Scientist: The target is a type II toxin-antitoxin system RelE/ParE family toxin from an unclassified Zunongwangia.

Target sequence: MAFKILITTEAKVDIAEGVEWYEDKSAGLGEKFLQDLDLQLNYISRFPEHFQTRDTGFREIGLDKFPYVIVYVFKSNNVIILAVFNTYQDPTKKP

Starting nanobody, numbered sequentially along the chain: EVQLVESGGGVVQPGGSLRLSCVASRIKGGLRFMAWYRQTPGNQRDWLATILRSGSTEYADSVKGRFTVSRDNAKNTVYLQMNSLRPEDTALYYCRDAYKDYWGQGTLVTVSS

Modelled complex:
Amino acid sequence: MAFKILITTEAKVDIAEGVEWYEDKSAGLGEKFLQDLDLQLNYISRFPEHFQTRDTGFREIGLDKFPYVIVYVFKSNNVIILAVFNTYQDPTKKP
Amino acid sequence: EVQLVESGGGVVQPGGSLRLSCVASRIKGGLRFMAWYRQTPGNQRDWLATILRSGSTEYADSVKGRFTVSRDNAKNTVYLQMNSLRPEDTALYYCRDAYKDYWGQGTLVTVSS
Repeated sequence: MAFKILITTEAKVDIAEGVEWYEDKSAGLGEKFLQDLDLQLNYISRFPEHFQTRDTGFREIGLDKFPYVIVYVFKSNNVIILAVFNTYQDPTKKP
Repeated sequence: EVQLVESGGGVVQPGGSLRLSCVASRIKGGLRFMAWYRQTPGNQRDWLATILRSGSTEYADSVKGRFTVSRDNAKNTVYLQMNSLRPEDTALYYCRDAYKDYWGQGTLVTVSS
């Protein structure tokens, strides 16, 4: 029932940067970041179309404990992870 | 702070082409998640195309095959090539840094005879 997860080189770099950033803040926090990310990857591997395509053409799933999103597409029965980045945005910066 | 400046808008006849540019300044980490939108008076902003740092792209169905988004990392610039333009493509065109949620001021495209 789970679809294959494919992680692009850019997304791998994003993940590594997030891990390093949190580990620099507190030992072990990078591992907690990865655990949260793995939980979300497991979810979208089973339910890739649960989250609707955003107004960017891509799907997103947020981490539970960290202010990050996973940007992905579901194509040809693969879940392709394209980016992992911080979603902390100033709410006053609206068009 | 990031500043995005669109350019390349103008008046063009139906069937013509234009290339829009979006130049980013003060951007940290490069252009990760850039998108183009357009808006006509009284309407919501419509998404057109997105390009990621990797070069991956997505297009709205309304512009697939006519519009192409591309990037030049060395110049911190994203382009929108618009071909086979129609009067309904008349709009104010915006670029957006969807990673930081910054918007440009827009550039006007008018398609009329």

Colleague: All structures and binding effects here come from prediction, not laboratory measurement.

Scientist: In the binder's CDR2, Leu52 rests against the target's Phe58 and Leu82. What does L52F do?

Colleague: It is predicted to bind far worse, with no reliable placement on the target. The rigid ring may be too bulky for the space leucine fills.

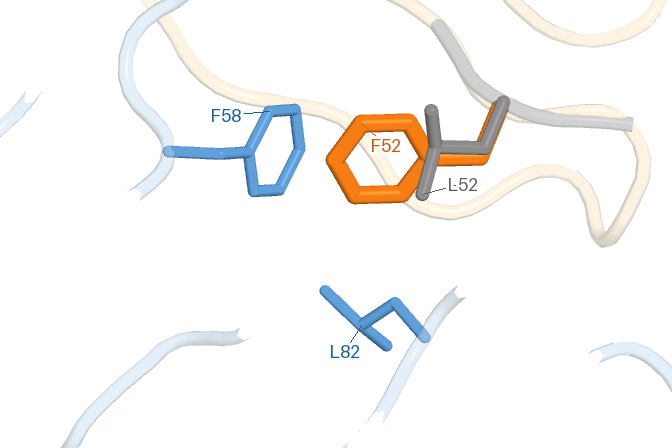
L52F overlaid on the earlier pose beside target Phe58 and Leu82, with the old side chain gray, the new orange and target residues blue. Throughout, dashed lines are the polar contacts of just the one model drawn; only those that persist from model to model count as bonds in the text.

Scientist: Next door, Arg53 lies against the target's Glu10 and forms a salt bridge with it. What about R53Y?

Colleague: Predicted binding is about the same, so we keep arginine. Tyrosine still leans on Glu10 and hydrogen-bonds to its backbone, which may offset the lost charge pair.

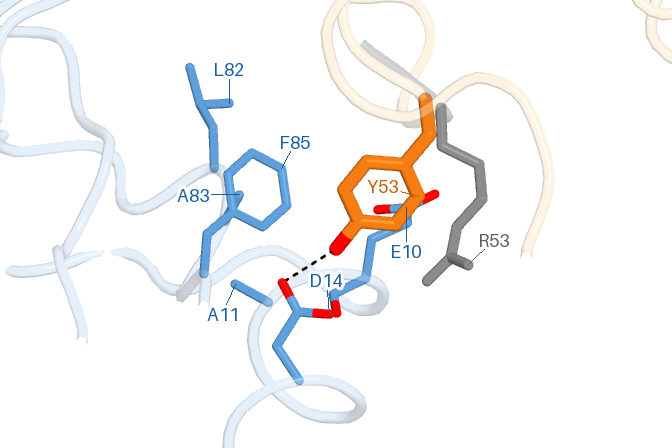
R53Y near target Glu10 and Asp14.

Scientist: Take T57V with Y99T. Thr57 in CDR2 has no consistent contact, while Tyr99 in CDR3 packs against the target's Phe85.

Colleague: The calculation disfavors the pair. The binder shifts, Val57 only grazes the target's Lys75, and Thr99 hardly reaches Phe85. Binder Phe33 trades target Thr56 for Ala83, and binder Glu58 leaves target Gly57. Threonine may be too short at 99, though either mutation could be responsible.

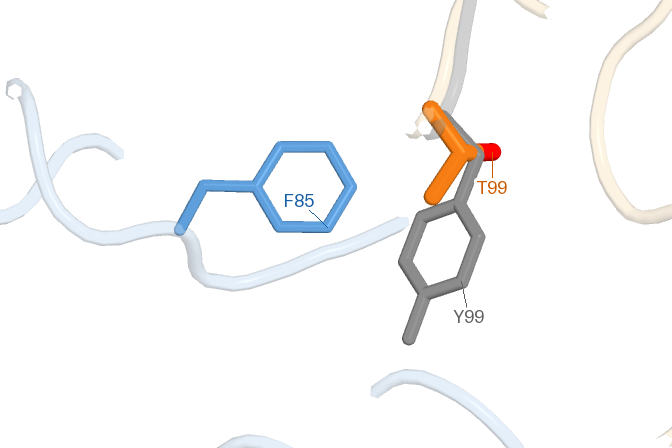
Y99T near target Phe85, with the old binder overlaid on the new pose.

Scientist: Phe33 in CDR1 contacts the target's Thr56, Phe58, Val71 and Phe85, and Asp101 in CDR3 just brushes its Lys93. How does F33L with D101W fare?

Colleague: That is a large predicted loss, with no dependable binding mode. Leucine might cover this mostly hydrophobic patch less fully, but the bulky tryptophan could also contribute.

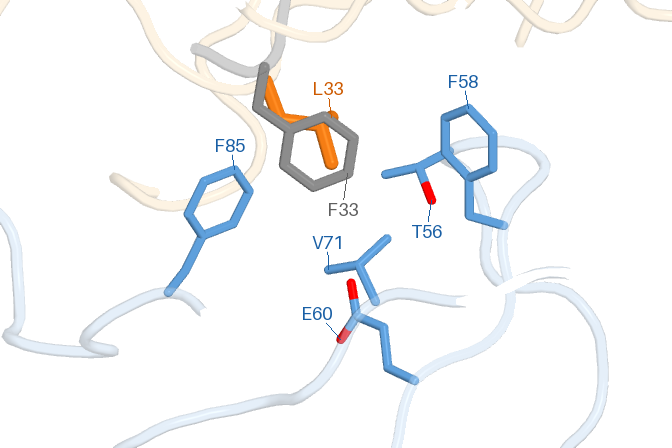
F33L among target Thr56, Phe58, Val71 and Phe85.

Scientist: And F33R with Y99L, replacing both aromatic rings that touch the target's Phe85?

Colleague: This design is expected to be a much weaker binder, and its position is uncertain. Burying arginine's charge among hydrophobic residues could be costly, but the pair doesn't reveal what each mutation does.

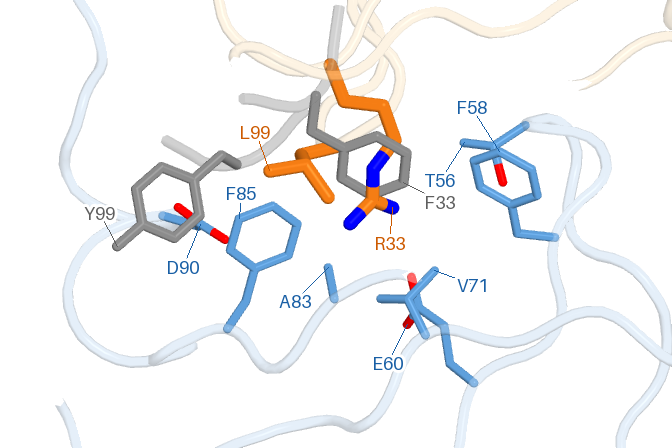
F33R and Y99L near target Phe58, Val71 and Phe85.

Scientist: In CDR2, Thr50 hydrogen-bonds to the target's Thr56 backbone and touches its Phe58. Suppose we combine T50I with R53E, at the arginine paired with target Glu10.

Colleague: The calculation strongly disfavors that and finds no convincing complex. Isoleucine lacks threonine's hydroxyl, and glutamate would face the target's acidic Glu10 and Asp14. Either could hurt.

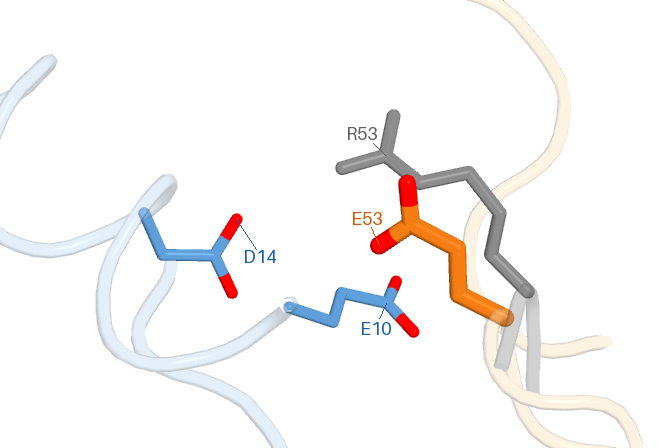
R53E overlaid on the earlier pose near target Glu10 and Asp14.

Scientist: Arg32 in CDR1 makes a salt bridge with the target's Asp14. What happens with R32L?

Colleague: There is little predicted change, and the working design stays. Leu32 settles against target Phe85, while binder Arg53 swaps its Glu10 salt bridge for a hydrogen bond to that residue's backbone. The new packing may compensate, or these bridges may contribute little.

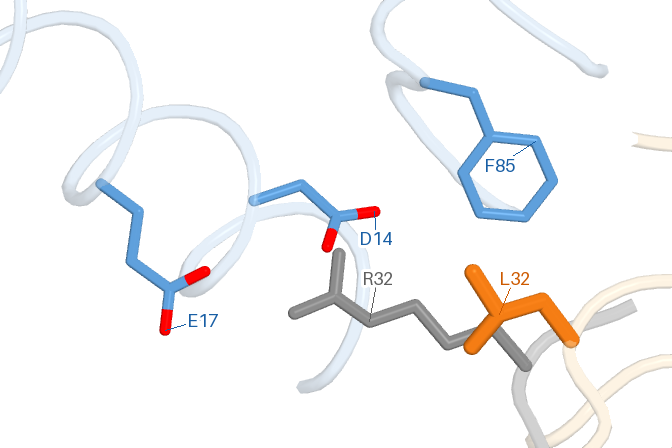
R32L near target Asp14 and Phe85.

Scientist: The binder's Glu58, in CDR2, lies against target Gly57 and Phe58 and pairs with Lys75. What about E58Y?

Colleague: Predicted binding is far worse, and no trustworthy pose emerges. Tyrosine gives up the negative charge and adds bulk, so lost attraction, crowding or both could explain it.

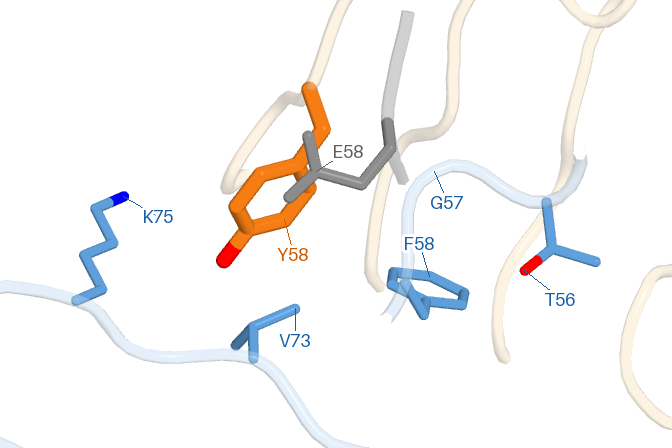
E58Y near target Gly57, Phe58 and Lys75.

Scientist: Back at Leu52, against the target's Phe58 and Leu82, how does L52M compare?

Colleague: The prediction is roughly level, so leucine remains. Methionine keeps both contacts, probably because its flexible hydrophobic chain adapts where a ring cannot.

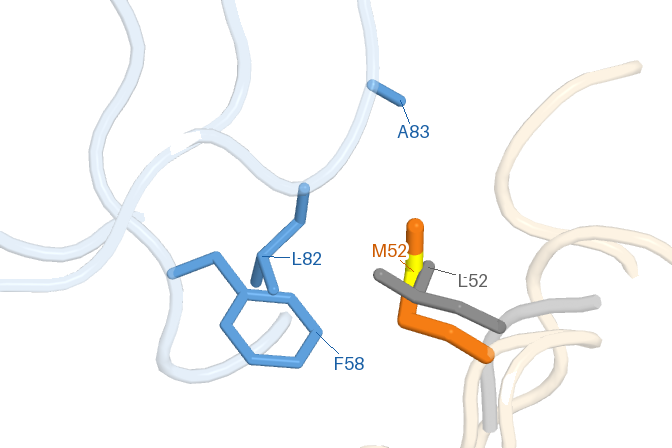
L52M beside target Phe58 and Leu82.

Scientist: What about Y99L alone, at the tyrosine resting on the target's Phe85?

Colleague: It is expected to be a much stronger binder and becomes the working design. Leu99 still packs against Phe85. Binder Arg32 loses its bridge to target Asp14, and binder Arg53 loses its contacts with target Glu10. Leucine may fit more comfortably, though the contacts don't explain so large a gain. This also points to F33R as the problem in their earlier pairing.

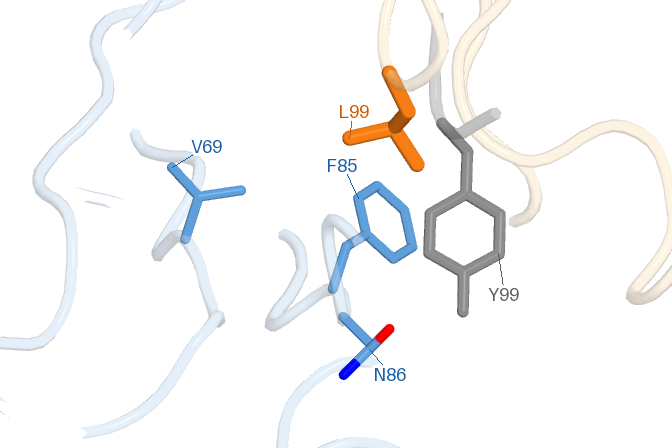
Y99L near target Val69, Phe85 and Asn86.

Scientist: From there, consider L52D with A98D. Leu52 meets target Phe58 and Leu82, and Ala98 in CDR3 skims target Thr56.

Colleague: A large predicted loss follows, with the binder in a different pose. Asp52 has no lasting contact, while Asp98 touches Thr56 and makes a backbone hydrogen bond to target Arg54. A charge probably suits the hydrophobic site at 52 poorly, but neither mutation is isolated.

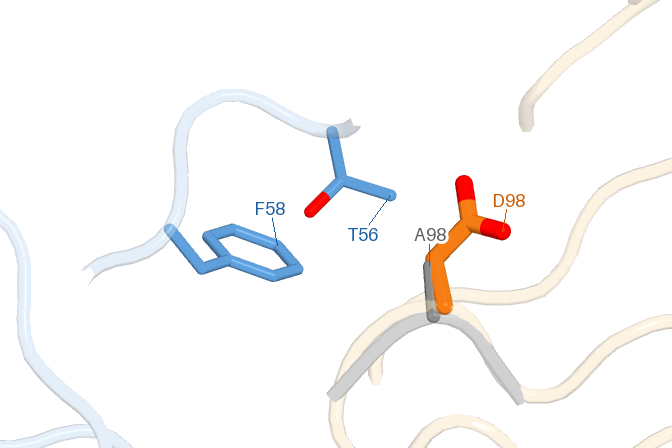
A98D near target Thr56 and Phe58, with the old binder overlaid on the new pose.

Scientist: In CDR3, Arg96 forms a salt bridge with the target's Asp55, and Lys100 lightly touches its Tyr88 and Gln89. What do R96Q and K100L do together?

Colleague: They are strongly disfavored by the calculation, leaving the docking unresolved. Both remove a positive charge. The Asp55 bridge seems the likelier loss to matter, since Lys100 makes so little contact.

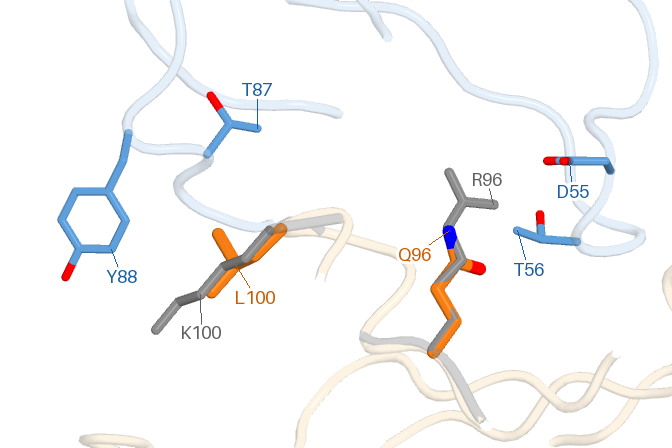
R96Q and K100L overlaid on the earlier pose near target Asp55 and Tyr88.

Scientist: And R96L alone, changing only the partner of target Asp55?

Colleague: That too is predicted to bind far worse, without a credible pose. Neither glutamine nor leucine can balance aspartate's charge, which suggests this salt bridge is an anchor.

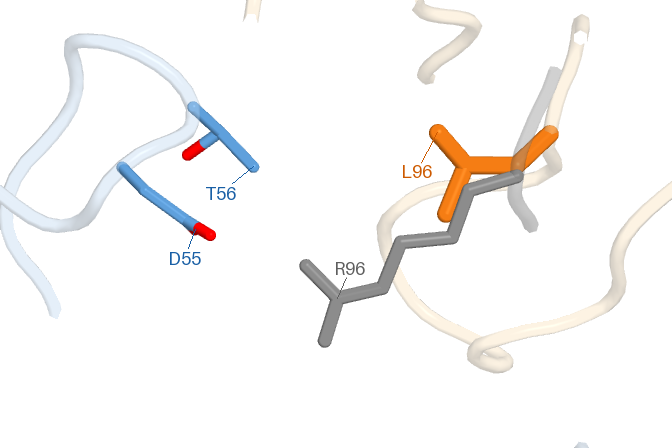
R96L near target Asp55 and Thr56.

Scientist: Consider F33Y with S56A. Phe33 now contacts target Thr56, Phe58, Glu60, Val71 and Phe85, and Ser56 in CDR2 grazes target Phe58 and Leu82.

Colleague: The pair gives a predicted gain, and both mutations enter the working design. Tyr33 keeps its packing except with Phe58 and hydrogen-bonds to the target's Thr56 and Glu60. Ala56 remains peripheral, and binder Ala98 gains a backbone hydrogen bond to target Arg54. A hydroxyl reaching the patch's polar rim is a plausible reason, although S56A may share the credit.

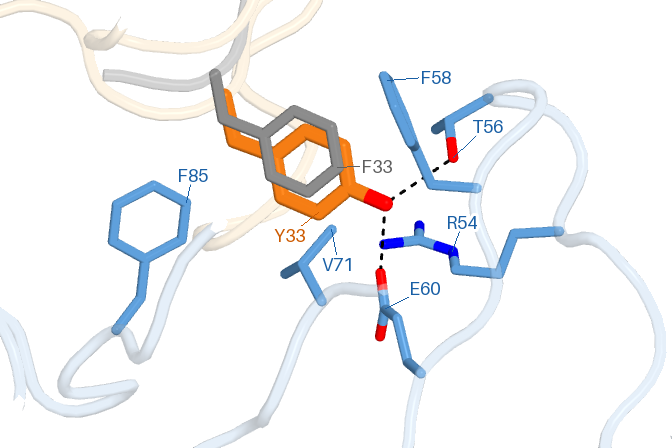
F33Y among target Thr56, Glu60, Val71 and Phe85.

Scientist: How about L52Y, at the leucine touching target Phe58 and Leu82?

Colleague: The calculation strongly disfavors it and cannot place the binder with confidence. Tyrosine echoes phenylalanine, reinforcing the idea that an aromatic ring doesn't fit here.

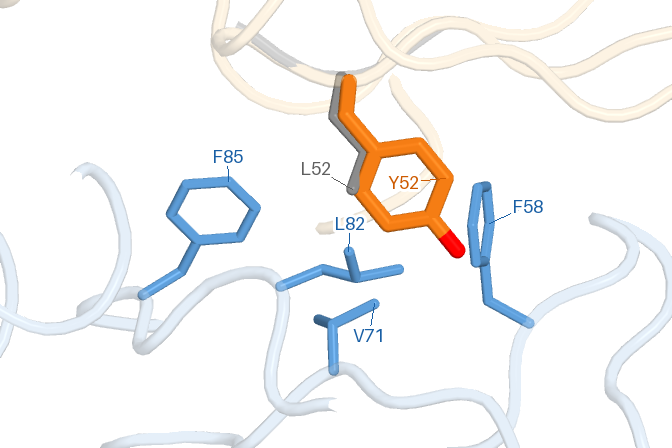
L52Y overlaid on the earlier pose beside target Phe58 and Leu82.

Scientist: Lys28 in CDR1 makes only glancing contact with the target's Lys93. What does K28Y do?

Colleague: Predicted binding hardly moves, so the mutation isn't kept. Tyrosine merely brushes target Asp90 and Lys93, probably too far out to matter.

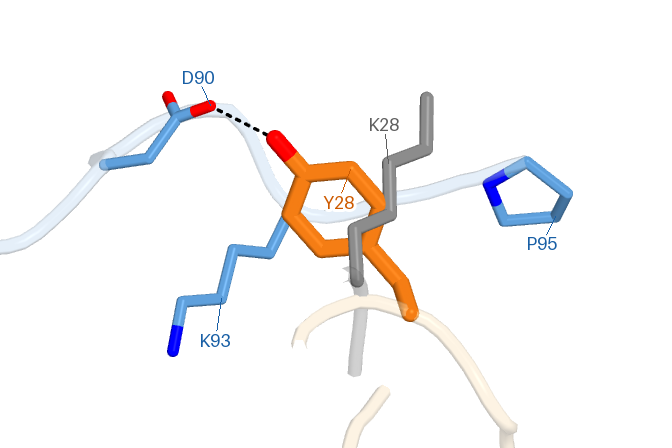
K28Y near target Asp90 and Lys93.

Scientist: Take S54Q with A98D. Ser54 in CDR2 sits against target Glu10, and Ala98 has its backbone hydrogen bond to target Arg54.

Colleague: This design is expected to be a far weaker binder. Gln54 keeps the Glu10 contact and hydrogen-bonds to the target's Leu82 backbone. Asp98 touches target Thr56 but loses the Arg54 bond and sits near target Asp55. Repulsion between the aspartates is plausible, and both designs with A98D fare poorly, though each carries another mutation.

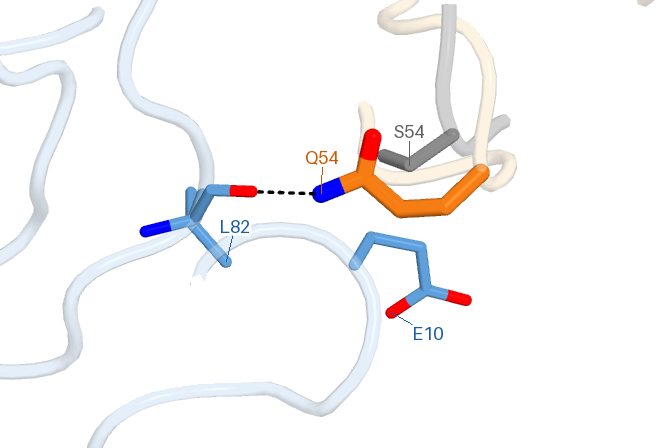
S54Q near target Glu10 and Leu82.

Scientist: Which design comes out best overall?

Colleague: The one carrying F33Y, S56A and Y99L. It is predicted to bind far better than the start, with a confidently modelled interface.

Final sequence: EVQLVESGGGVVQPGGSLRLSCVASRIKGGLRYMAWYRQTPGNQRDWLATILRSGATEYADSVKGRFTVSRDNAKNTVYLQMNSLRPEDTALYYCRDALKDYWGQGTLVTVSS

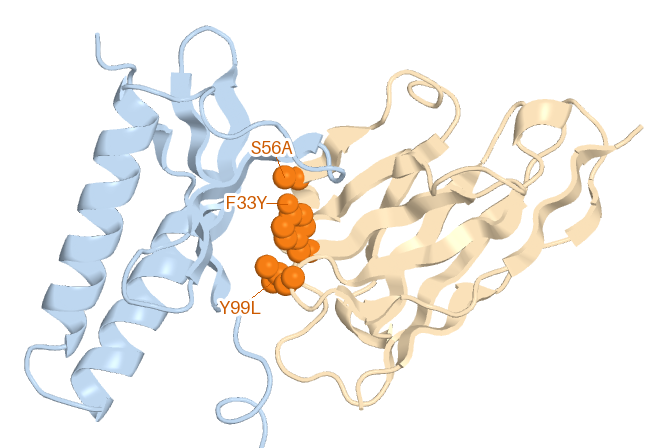
The final complex, with the target pale blue, the binder pale orange and the mutated side chains as orange spheres.

Scientist: So what does this target want from a binder?

Colleague: The predictions favor hydrophobic cover over the target's Phe58, Val71, Leu82 and Phe85, with polar partners around it. On the binder, that means leucine at 99, leucine or methionine at 52, and an aromatic ring at 33, where tyrosine, favored alongside Ala56, also reaches target Thr56 and Glu60.

They also favor keeping binder Arg96 opposite target Asp55, and binder Glu58 opposite target Lys75. Binder Thr50 and framework Tyr37 hydrogen-bond to the target's backbone at Thr56 and Asp55, and framework Trp47 packs along that stretch, though none is varied alone. Binder positions 28, 32 and 53 each tolerate the uncharged replacement tried.

The predictions argue against rings at 52, tyrosine at 58 and losing the charge at 96. Less certainly, since the evidence comes from paired mutations, they discourage charges at 33 or 52, leucine at 33, isoleucine at 50, threonine at 99, and acidic side chains at 53 or 98, near the target's own acids.